Engineer: A histidine on a helix of H/ACA ribonucleoprotein complex subunit 2, our target, touches three side chains of the starting nanobody.

The target sequence is: MTVTEKEINPKAYPLASDELTNTILGTVQQAHSYKQLRKGANEATKGLSRGIAELIVLAADAEPLEILLHLPLLCEDKNVPYVFVKSKVALGRSCGVTRPVIACCIISREGSALNPQIAELKNSIEAMLI

The nanobody starts as: EVQLVESGGGVVQPGGSLRLSCAASGFLSEDMVMSWVRQAPGKGPEWVSSILMDGSIILYADSVKGRFTISRDNSKNTLYLQMNSLRPEDTALYYCARDADEDDDDYSEGGFVHSSQGTLVTVSS

Backbone model:
């Protein structure tokens, strides 16, 4: 890589590996297509408060990052998995928008074709923490 | 659509106090997060404080802990920042902000929806 990578804020924990990031972004894109995606930190907060959030994805290059840090606390309180990816631009593309997205929420839907994929992704995220 | 108007800035001496207000013209739900962000001349935005509007989560930057207090009055759709023991390094343009809803086009730039005006705080002898 010919470009110096910017230092990742240590508060962006847990940070997905490059391989897991590809799986996360693919799952986000599918959730968008199935209308199971809510975009934005406020929408993620609402999803957690209302009990419909399955997974929260955050961007580590949000500036300032601290505007997102209530989300990990709320996720821990609600027992919902969360994970950081490196790039808000990449997350935005996976969300189906042309602008960066700093946070999004995959919401639950009974009977969804995505349920096995979401469950597998949650397991992968939990394995990172061990 | 929520519009935000900041007020309460001014010029104070070191050690002084100011109380900033942020009035919202639209609905703010209790499951929404509001933040204060400041920007000194020639510098990038610096996060100051956040509050979940139901009051359950309050966060501060290390640089302001113990001196600044964020609060809200949901009946008036108003956010406050009480700033005590002010220092010259607190000089900045202060904004209140919320993150974008799904329908907003402000997903970028940290995901804030904020007033373009802000309120200026100058701390000097």
């Amino acid at each position: 890589m010919t470009v110096t990578e910017k230092e990742i804020n240590p508060k962006a924990y847990p940070l997905a590996s490059d391989e897991l990031t590809n799986t996360i972004l693919g799952t986000v894109q599918q959730a968008h297509s199935y209308k199971q995606l809510r975009k934005g930190a406020n929408e993620a907060t609402k999803g957690l408060s209302r009990g419909i959030a399955e997974l929260i994805v955050l961007a580590a290059d949000a500036e300032p990052l601290e505007i997102l840090l209530h989300l990990p606390l709320l996720c821990e309180d609600k027992n919902v998995p969360y994970v950081f990816v490196k790039s808000k631009v990449a997350l935005g593309r996976s969300c189906g928008v042309t602008r960066p997205v700093i946070a999004c929420c995959i919401i639950s839907r009974e009977g969804s074709a995505l349920n096995p994929q979401i469950a597998e992704l949650k397991n992968s995220i939990e394995a990172m923490l061990i | 659509e929520v519009q935000l108007v900041e007020s309460g800035g001014g010029v104070v001496q070191p050690g002084g106090s100011l109380r900033l207000s942020c009035a919202a013209s639209g609905f703010l739900s209790e499951d929404m997060v509001m933040s204060w962000v400041r920007q000194a001349p020639g510098k990038g935005p610096e996060w100051v404080s956040s509050i979940l509007m139901d009051g359950s989560i309050i966060l501060y930057a290390d640089s302001v802990k113990g001196r600044f207090t964020i609060s809200r009055d949901n009946s008036k759709n108003t956010l406050y920042l009480q700033m005590n023991s002010l220092r010259p390094e607190d000089t900045a343009l202060y904004y209140c902000a919320r993150d974008a809803d799904e329908d907003d086009d402000d997903y970028s730039e940290g995901g804030f929806v904020h007033s373009s005006q802000g309120t200026l705080v100058t701390v000097s002898s």

How should I read the comparisons?

Analyst: Every structure and outcome here is a model's prediction, and none is an experimental measurement. Each design mutates the baseline, the best binder so far, and is judged against it. Numbering is sequential along each chain rather than following an antibody scheme.

Engineer: Binder Val33 rests on that histidine, His70, and its backbone hydrogen-bonds to target Asn42. What does p.Val33Leu do?

Analyst: It is expected to reduce affinity. No reliable pose emerges, so crowding by the longer side chain is only a guess.

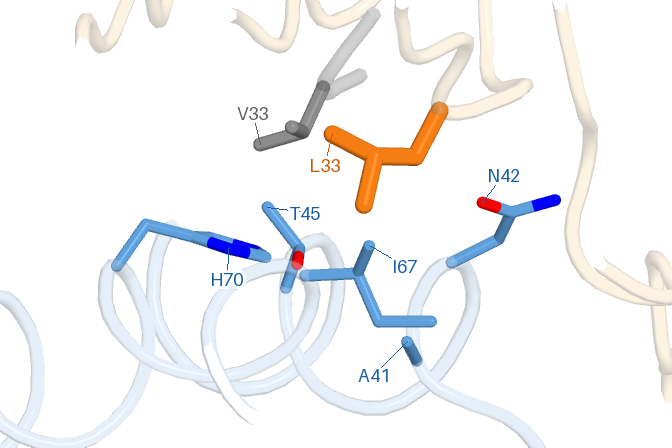
The p.Val33Leu site, with the old side chain gray, the new one orange, and target residues including Asn42 and His70 blue. In every panel, a dashed line is a polar contact in that particular model; only those that persist from model to model count as bonds in the text.

Engineer: What about p.Val33Thr with p.Asp99Leu? Binder Asp99 lies against target Ala41 and Asn42, hydrogen-bonding to their backbone.

Analyst: This pair is expected to enhance affinity and becomes the baseline. Thr33 hydrogen-bonds to target His70, Leu99 contacts target Ala41, Asn42 and Ile67, and binder Ile57 reaches target Leu74. Leucine may suit this partly nonpolar patch better than a charge does, though neither mutation can be credited alone.

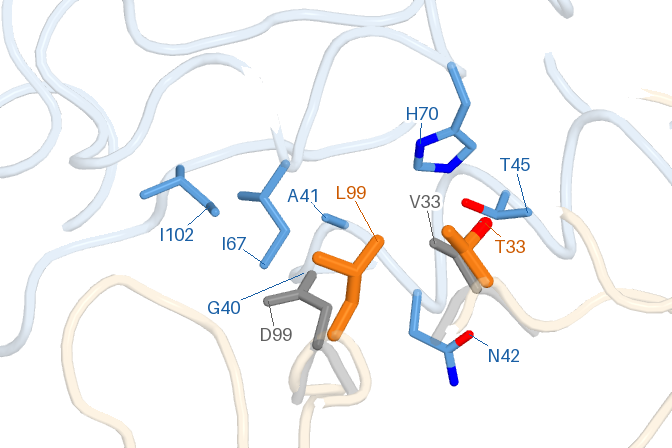
Mutations p.Asp99Leu and p.Val33Thr, with target Ala41, Asn42, Ile67 and His70.

Engineer: Binder Glu102 touches target Lys39 and Glu43, hydrogen-bonding to the lysine's backbone. How does p.Glu102Asp fare?

Analyst: Predicted affinity is essentially unchanged, so Glu102 stays. Asp102 touches the same residues and forms a salt bridge and a backbone hydrogen bond with target Lys39, apparently an even trade.

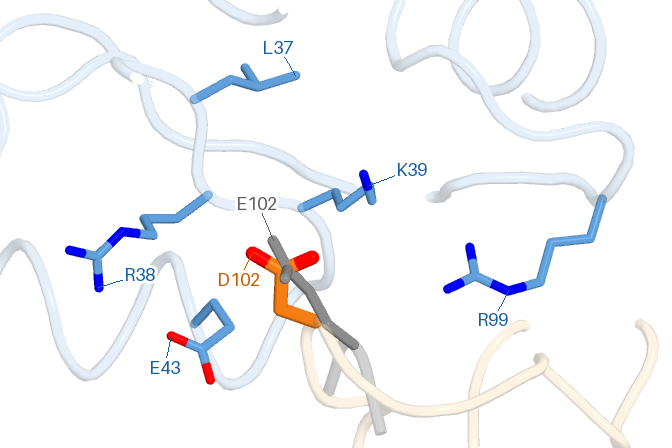
The p.Glu102Asp site, with target Arg38, Lys39 and Glu43.

Engineer: Suppose p.Glu102Asp comes with p.Thr33Leu and p.Leu99Asp, replacing the threonine on target His70 and the leucine on target Ala41, Asn42 and Ile67?

Analyst: That is expected to reduce affinity sharply. The binder cannot be placed with confidence. Since Asp102 alone is neutral, the changes at 33 and 99 are the likelier causes.

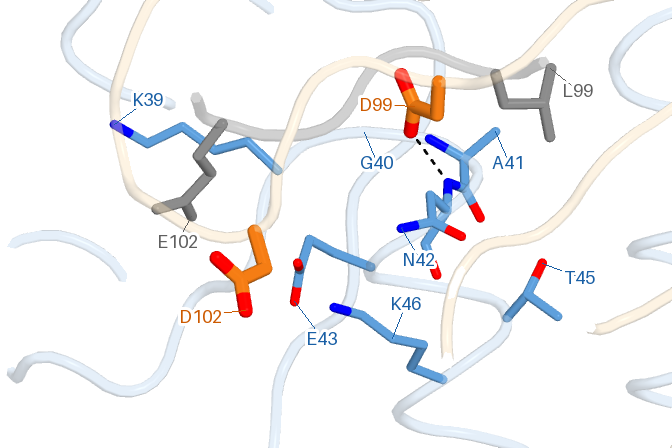
Mutations p.Leu99Asp and p.Glu102Asp, with target Lys39, Ala41, Asn42 and Glu43.

Engineer: And p.Leu99Asp with p.Ala100Pro? Binder Ala100 shares a backbone hydrogen bond with target Asn42.

Analyst: A large reduction in affinity is expected here too. There is no dependable pose to inspect. Returning a charge to the leucine's patch may be costly, but proline also restricts the backbone, and the effects are not separated.

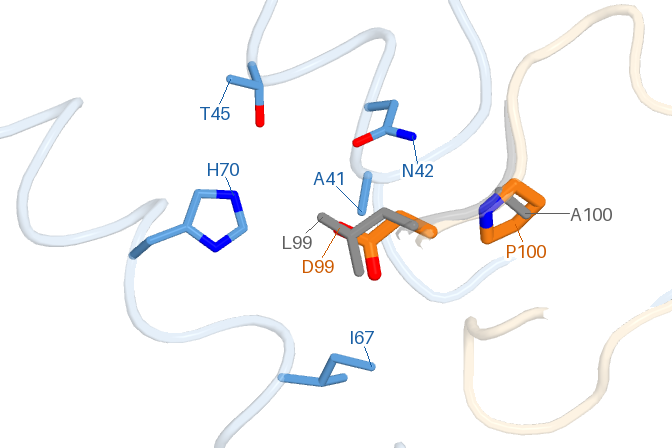
Mutations p.Leu99Asp and p.Ala100Pro, with target Ala41, Asn42 and Ile67.

Engineer: Binder Gly110 grazes target Glu63 and Ile102. What comes of p.Gly110Tyr?

Analyst: Expected affinity holds about level, and the baseline keeps glycine. The tyrosine finds no lasting partner, which suggests its ring is tolerated without contributing.

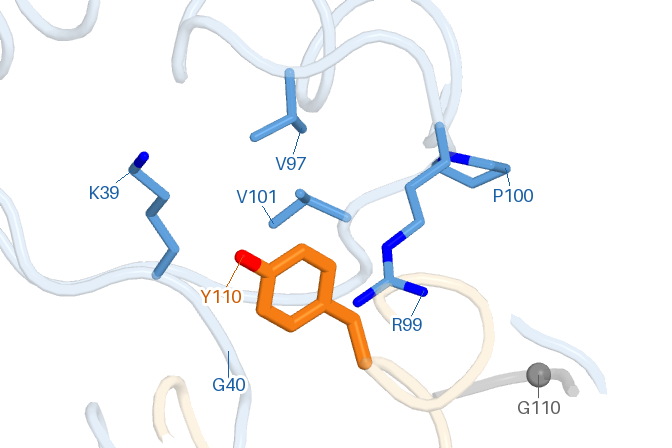
The p.Gly110Tyr site, with the old binder overlaid on the new pose and target Lys39, Arg99 and Pro100 shown.

Engineer: Take p.Thr33Asn with p.Gly111Ala. Thr33 bonds to target His70, while Gly111 only brushes target Ile102.

Analyst: Together they are expected to reduce affinity greatly. The pose is uncertain. Asparagine is polar but lacks threonine's compact branched shape, and alanine may restrict a flexible loop, so either could be responsible.

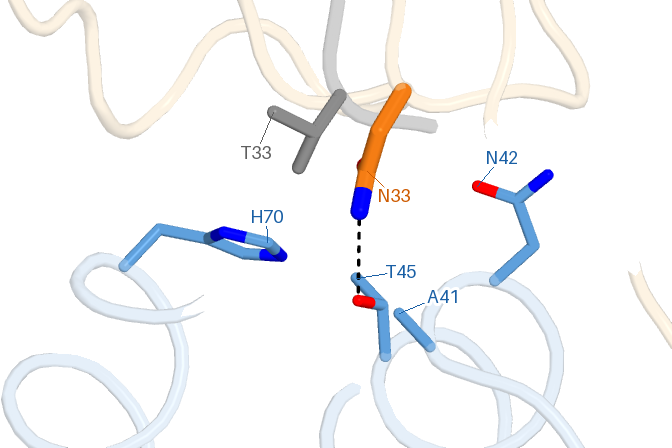
The p.Thr33Asn site, with target Asn42, Thr45 and His70.

Engineer: Binder Leu59 leans on target His70 and Leu73. What happens with p.Leu59Asn?

Analyst: This single mutation is expected to reduce affinity severely. No trustworthy pose remains. Asparagine is close to leucine in size, so I infer that this face of the target helix needs a nonpolar partner.

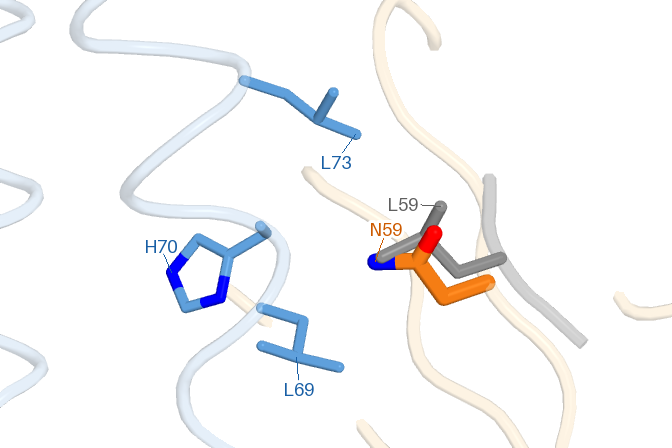
The p.Leu59Asn site, with target Leu69, His70 and Leu73.

Engineer: And p.Thr33Gly, removing the side chain that meets target His70?

Analyst: Reduced affinity is the prediction. Gly33 makes only a backbone hydrogen bond to target Asn42, while binder Leu52 picks up contact with the histidine. A small side chain probably fills space here that glycine leaves empty, or keeps the backbone steadier.

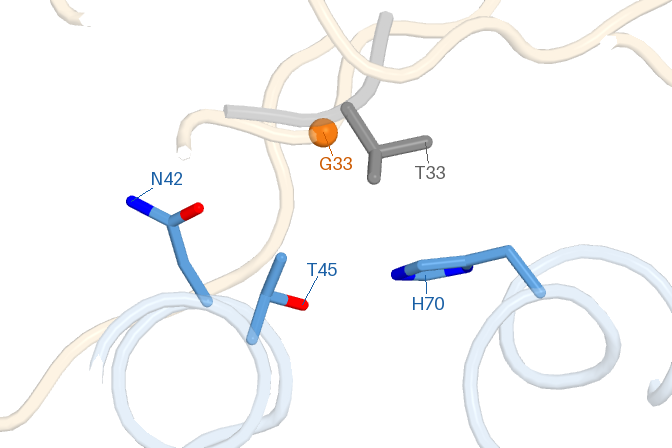
The p.Thr33Gly site, with target Asn42, Thr45 and His70.

Engineer: Consider p.Met32His, p.Leu99Phe and p.Asp105Glu. Met32 skims target Asn42, Leu99 sits on target Ala41, Asn42 and Ile67, and Asp105 forms a salt bridge with target Arg99.

Analyst: The combination is expected to reduce affinity. His32 hydrogen-bonds to target Asn42, and Phe99 additionally reaches target Leu68, His70 and Ile102. However, Glu105 loses the salt bridge, binder Asp31 leaves target Lys46 and Arg50, and binder Ile57 leaves target His70. The lost charge pairs may outweigh the wider packing.

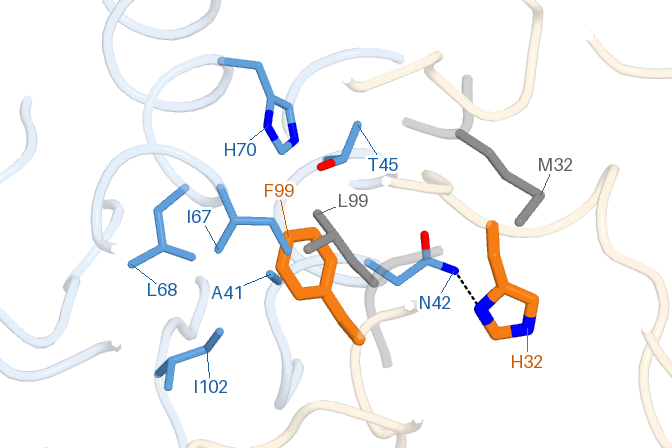
Mutations p.Leu99Phe and p.Met32His, with target Asn42, Ile67, Leu68 and His70.

Engineer: What does p.Ala100Leu do, where alanine bonds to target Asn42 backbone to backbone?

Analyst: It is expected to enhance affinity, so Leu100 joins Thr33 and Leu99 in the baseline. The backbone bond persists, binder Asp31 and Thr33 gain backbone hydrogen bonds to target Asn42, and binder Pro45 meets target Pro64. Binder Thr33 and Ile57 lose target His70. The leucine side chain adds no contact, so it probably acts indirectly, through the loop's shape.

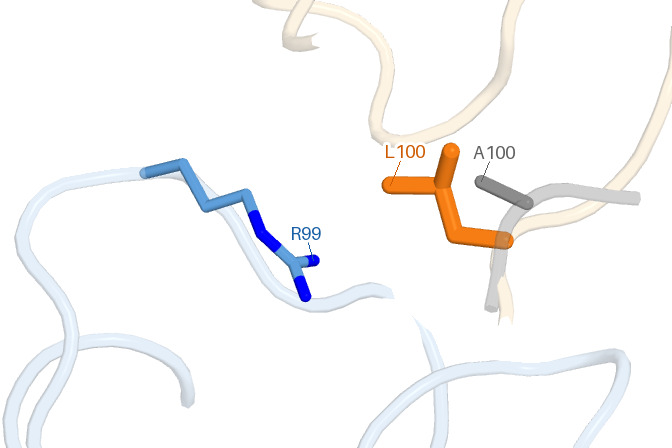
The p.Ala100Leu site, with target Arg99.

Engineer: Now pair p.Glu102Asp with p.Glu109Tyr. In this baseline, Glu102 hydrogen-bonds to target Lys39 and Glu43 and salt-bridges the lysine, while Glu109 hardly reaches target Lys88.

Analyst: Affinity is expected to fall steeply. The pose shifts, with Tyr109 against target Lys39 and Asp102 nearly out of contact. Binder Asp31 and Leu100 lose their backbone bonds to target Asn42. Contacts gained elsewhere, including binder Ile57 on target His70, seem not to compensate.

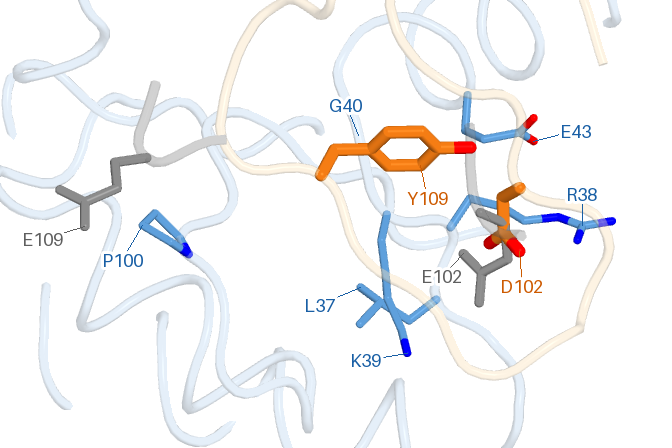
Mutations p.Glu102Asp and p.Glu109Tyr, with target Lys39, Glu43 and Pro100.

Engineer: What about p.Glu109Tyr alone, replacing just the glutamate near target Lys88?

Analyst: That is also expected to reduce affinity greatly, so the tyrosine suffices for a large loss. It has no stable target contact, and binder Asp31 and Thr33 lose their backbone bonds to target Asn42. Glutamate may support the loop or attract the target at a distance, but its own contacts don't explain the effect.

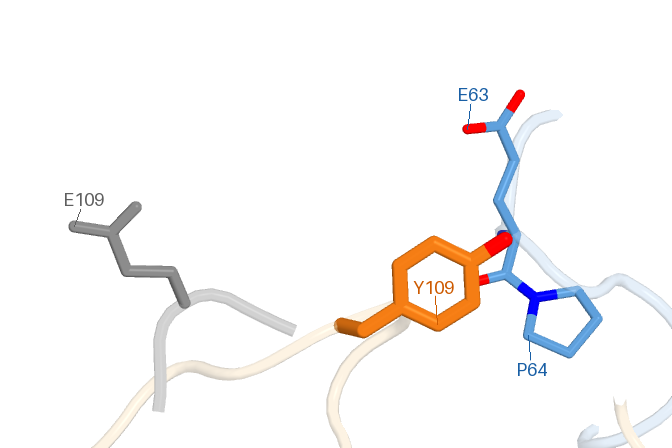
The p.Glu109Tyr site, with the old binder overlaid on the new pose and target Glu63 and Pro64 shown.

Engineer: Binder Leu52 has no regular target partner, and Leu100 has its backbone bond to target Asn42. How do p.Leu52Asn and p.Leu100Tyr fare?

Analyst: They are expected to reduce affinity substantially. Asn52 just brushes target His70, Tyr100 loses the backbone bond, and binder Pro45 leaves target Pro64. The ring may displace the loop, or Leu52 may support the binder's own structure.

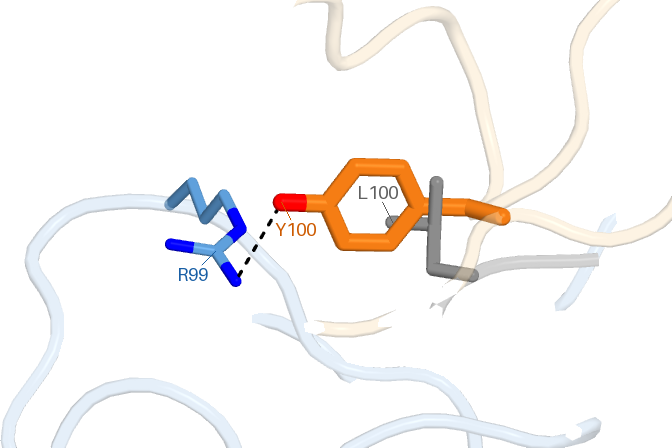
The p.Leu100Tyr site, with target Arg99.

Engineer: Binder Thr33 now makes only a backbone bond to target Asn42. What does p.Thr33Leu do in this setting?

Analyst: It is expected to reduce affinity. Leu33 reaches target His70, but the pose shifts and binder positions 31 and 33 lose their bonds to target Asn42. As leucine also fares worse than the starting valine, it is probably too bulky here.

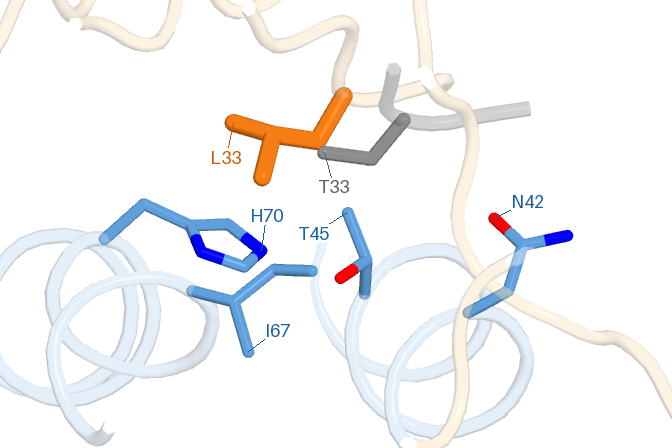
The p.Thr33Leu site, with target Asn42, Thr45, Ile67 and His70.

Engineer: Take p.Ser35Asp, p.Ile57Tyr and p.Glu102Asp together. Ser35 grazes target Ile67, Ile57 rests on target Leu74, and Glu102 engages target Lys39 and Glu43.

Analyst: A large drop in affinity is expected. Asp35 presses against target Ile67, Tyr57 keeps the leucine contact, and Asp102 keeps its neighbors but lacks the salt bridge. A carboxylate against a nonpolar side chain is a plausible cost, though it is not isolated.

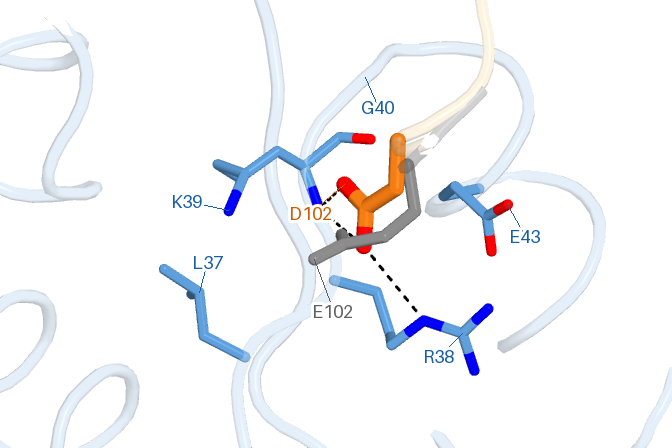
The p.Glu102Asp site, with target Lys39, Gly40 and Glu43.

Engineer: And p.Leu100Pro, at the backbone link to target Asn42?

Analyst: Proline is expected to reduce affinity. Its backbone bonds to both target Ala41 and Asn42, so the contacts don't account for the loss. Its ring may constrain the loop unfavorably.

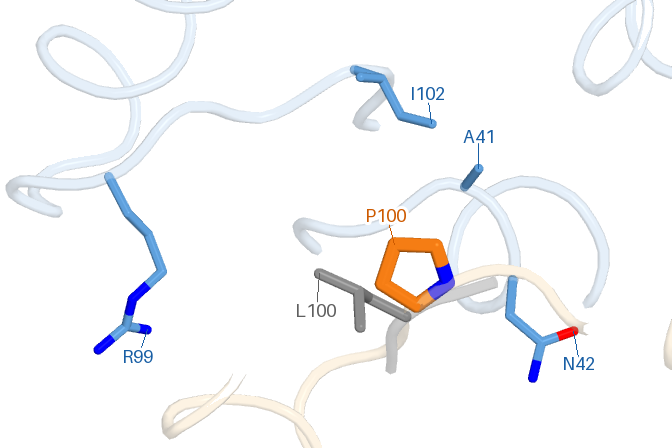
The p.Leu100Pro site, with target Ala41, Asn42, Arg99 and Ile102.

Engineer: What of p.Leu100Ser, p.Asp104Glu and p.Phe112Asn? Leu100 has that same link, Asp104 has no consistent contact, and Phe112 lies on target Pro64 and Ile67.

Analyst: This design is expected to enhance affinity and becomes the baseline. Ser100 only skims target Asn42, Glu104 grazes target Arg99, and Asn112 has no steady partner. Binder Pro45 trades target Pro64 for a backbone hydrogen bond to target Lys11, while binder Asp101 and Glu102 lose some contact. These changes don't explain the gain, and no single mutation can claim it.

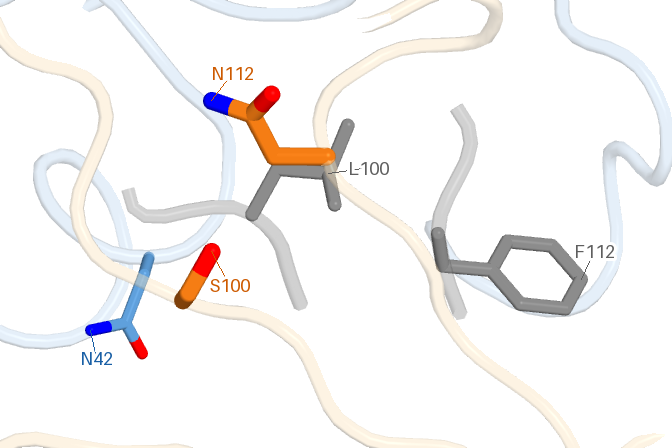
Mutations p.Leu100Ser and p.Phe112Asn, with the old binder overlaid on the new pose and target Asn42 shown.

Engineer: Which design is best overall?

Analyst: That one, carrying p.Val33Thr, p.Asp99Leu, p.Ala100Ser, p.Asp104Glu and p.Phe112Asn relative to the start. Together they are expected to enhance affinity greatly, and the interface is modelled with confidence.

Its sequence is: EVQLVESGGGVVQPGGSLRLSCAASGFLSEDMTMSWVRQAPGKGPEWVSSILMDGSIILYADSVKGRFTISRDNSKNTLYLQMNSLRPEDTALYYCARLSDEDEDDYSEGGNVHSSQGTLVTVSS

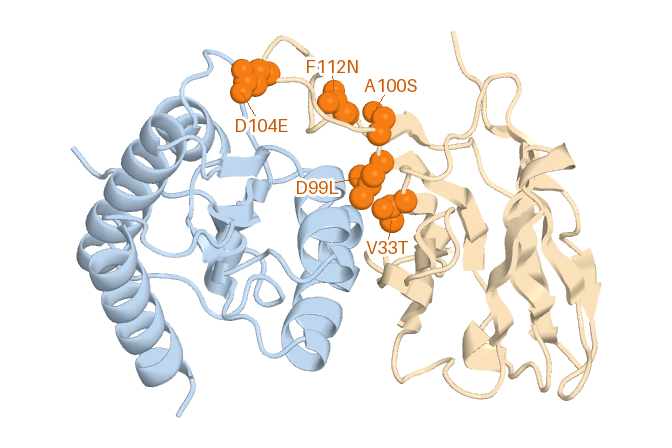
The whole final complex, with the target pale blue, the binder pale orange, and side chains that differ from the start as orange spheres.

Engineer: So what does this target want from a binder?

Analyst: The predictions favor nonpolar cover for the target helix bearing His70, Leu73 and Leu74, supplied by binder Trp47, Ile57 and Leu59, with the clearest evidence for Leu59. They favor a small branched residue at binder position 33, between target Asn42 and His70, together with leucine at 99 against target Ala41, Asn42 and Ile67.

Around that core, binder Asp31 and Asp101 pair with target Arg50 and Lys46, and both join Thr33 in hydrogen-bonding to target Asn42. Binder position 100 seems to act through loop shape, with leucine favored over alanine and serine supported only in combination.

The predictions argue against leucine or glycine at binder position 33, asparagine at 59, proline at 100 and tyrosine at 109. Aspartate at 35 or 99 also looks unfavorable, although that evidence comes only from combined mutations.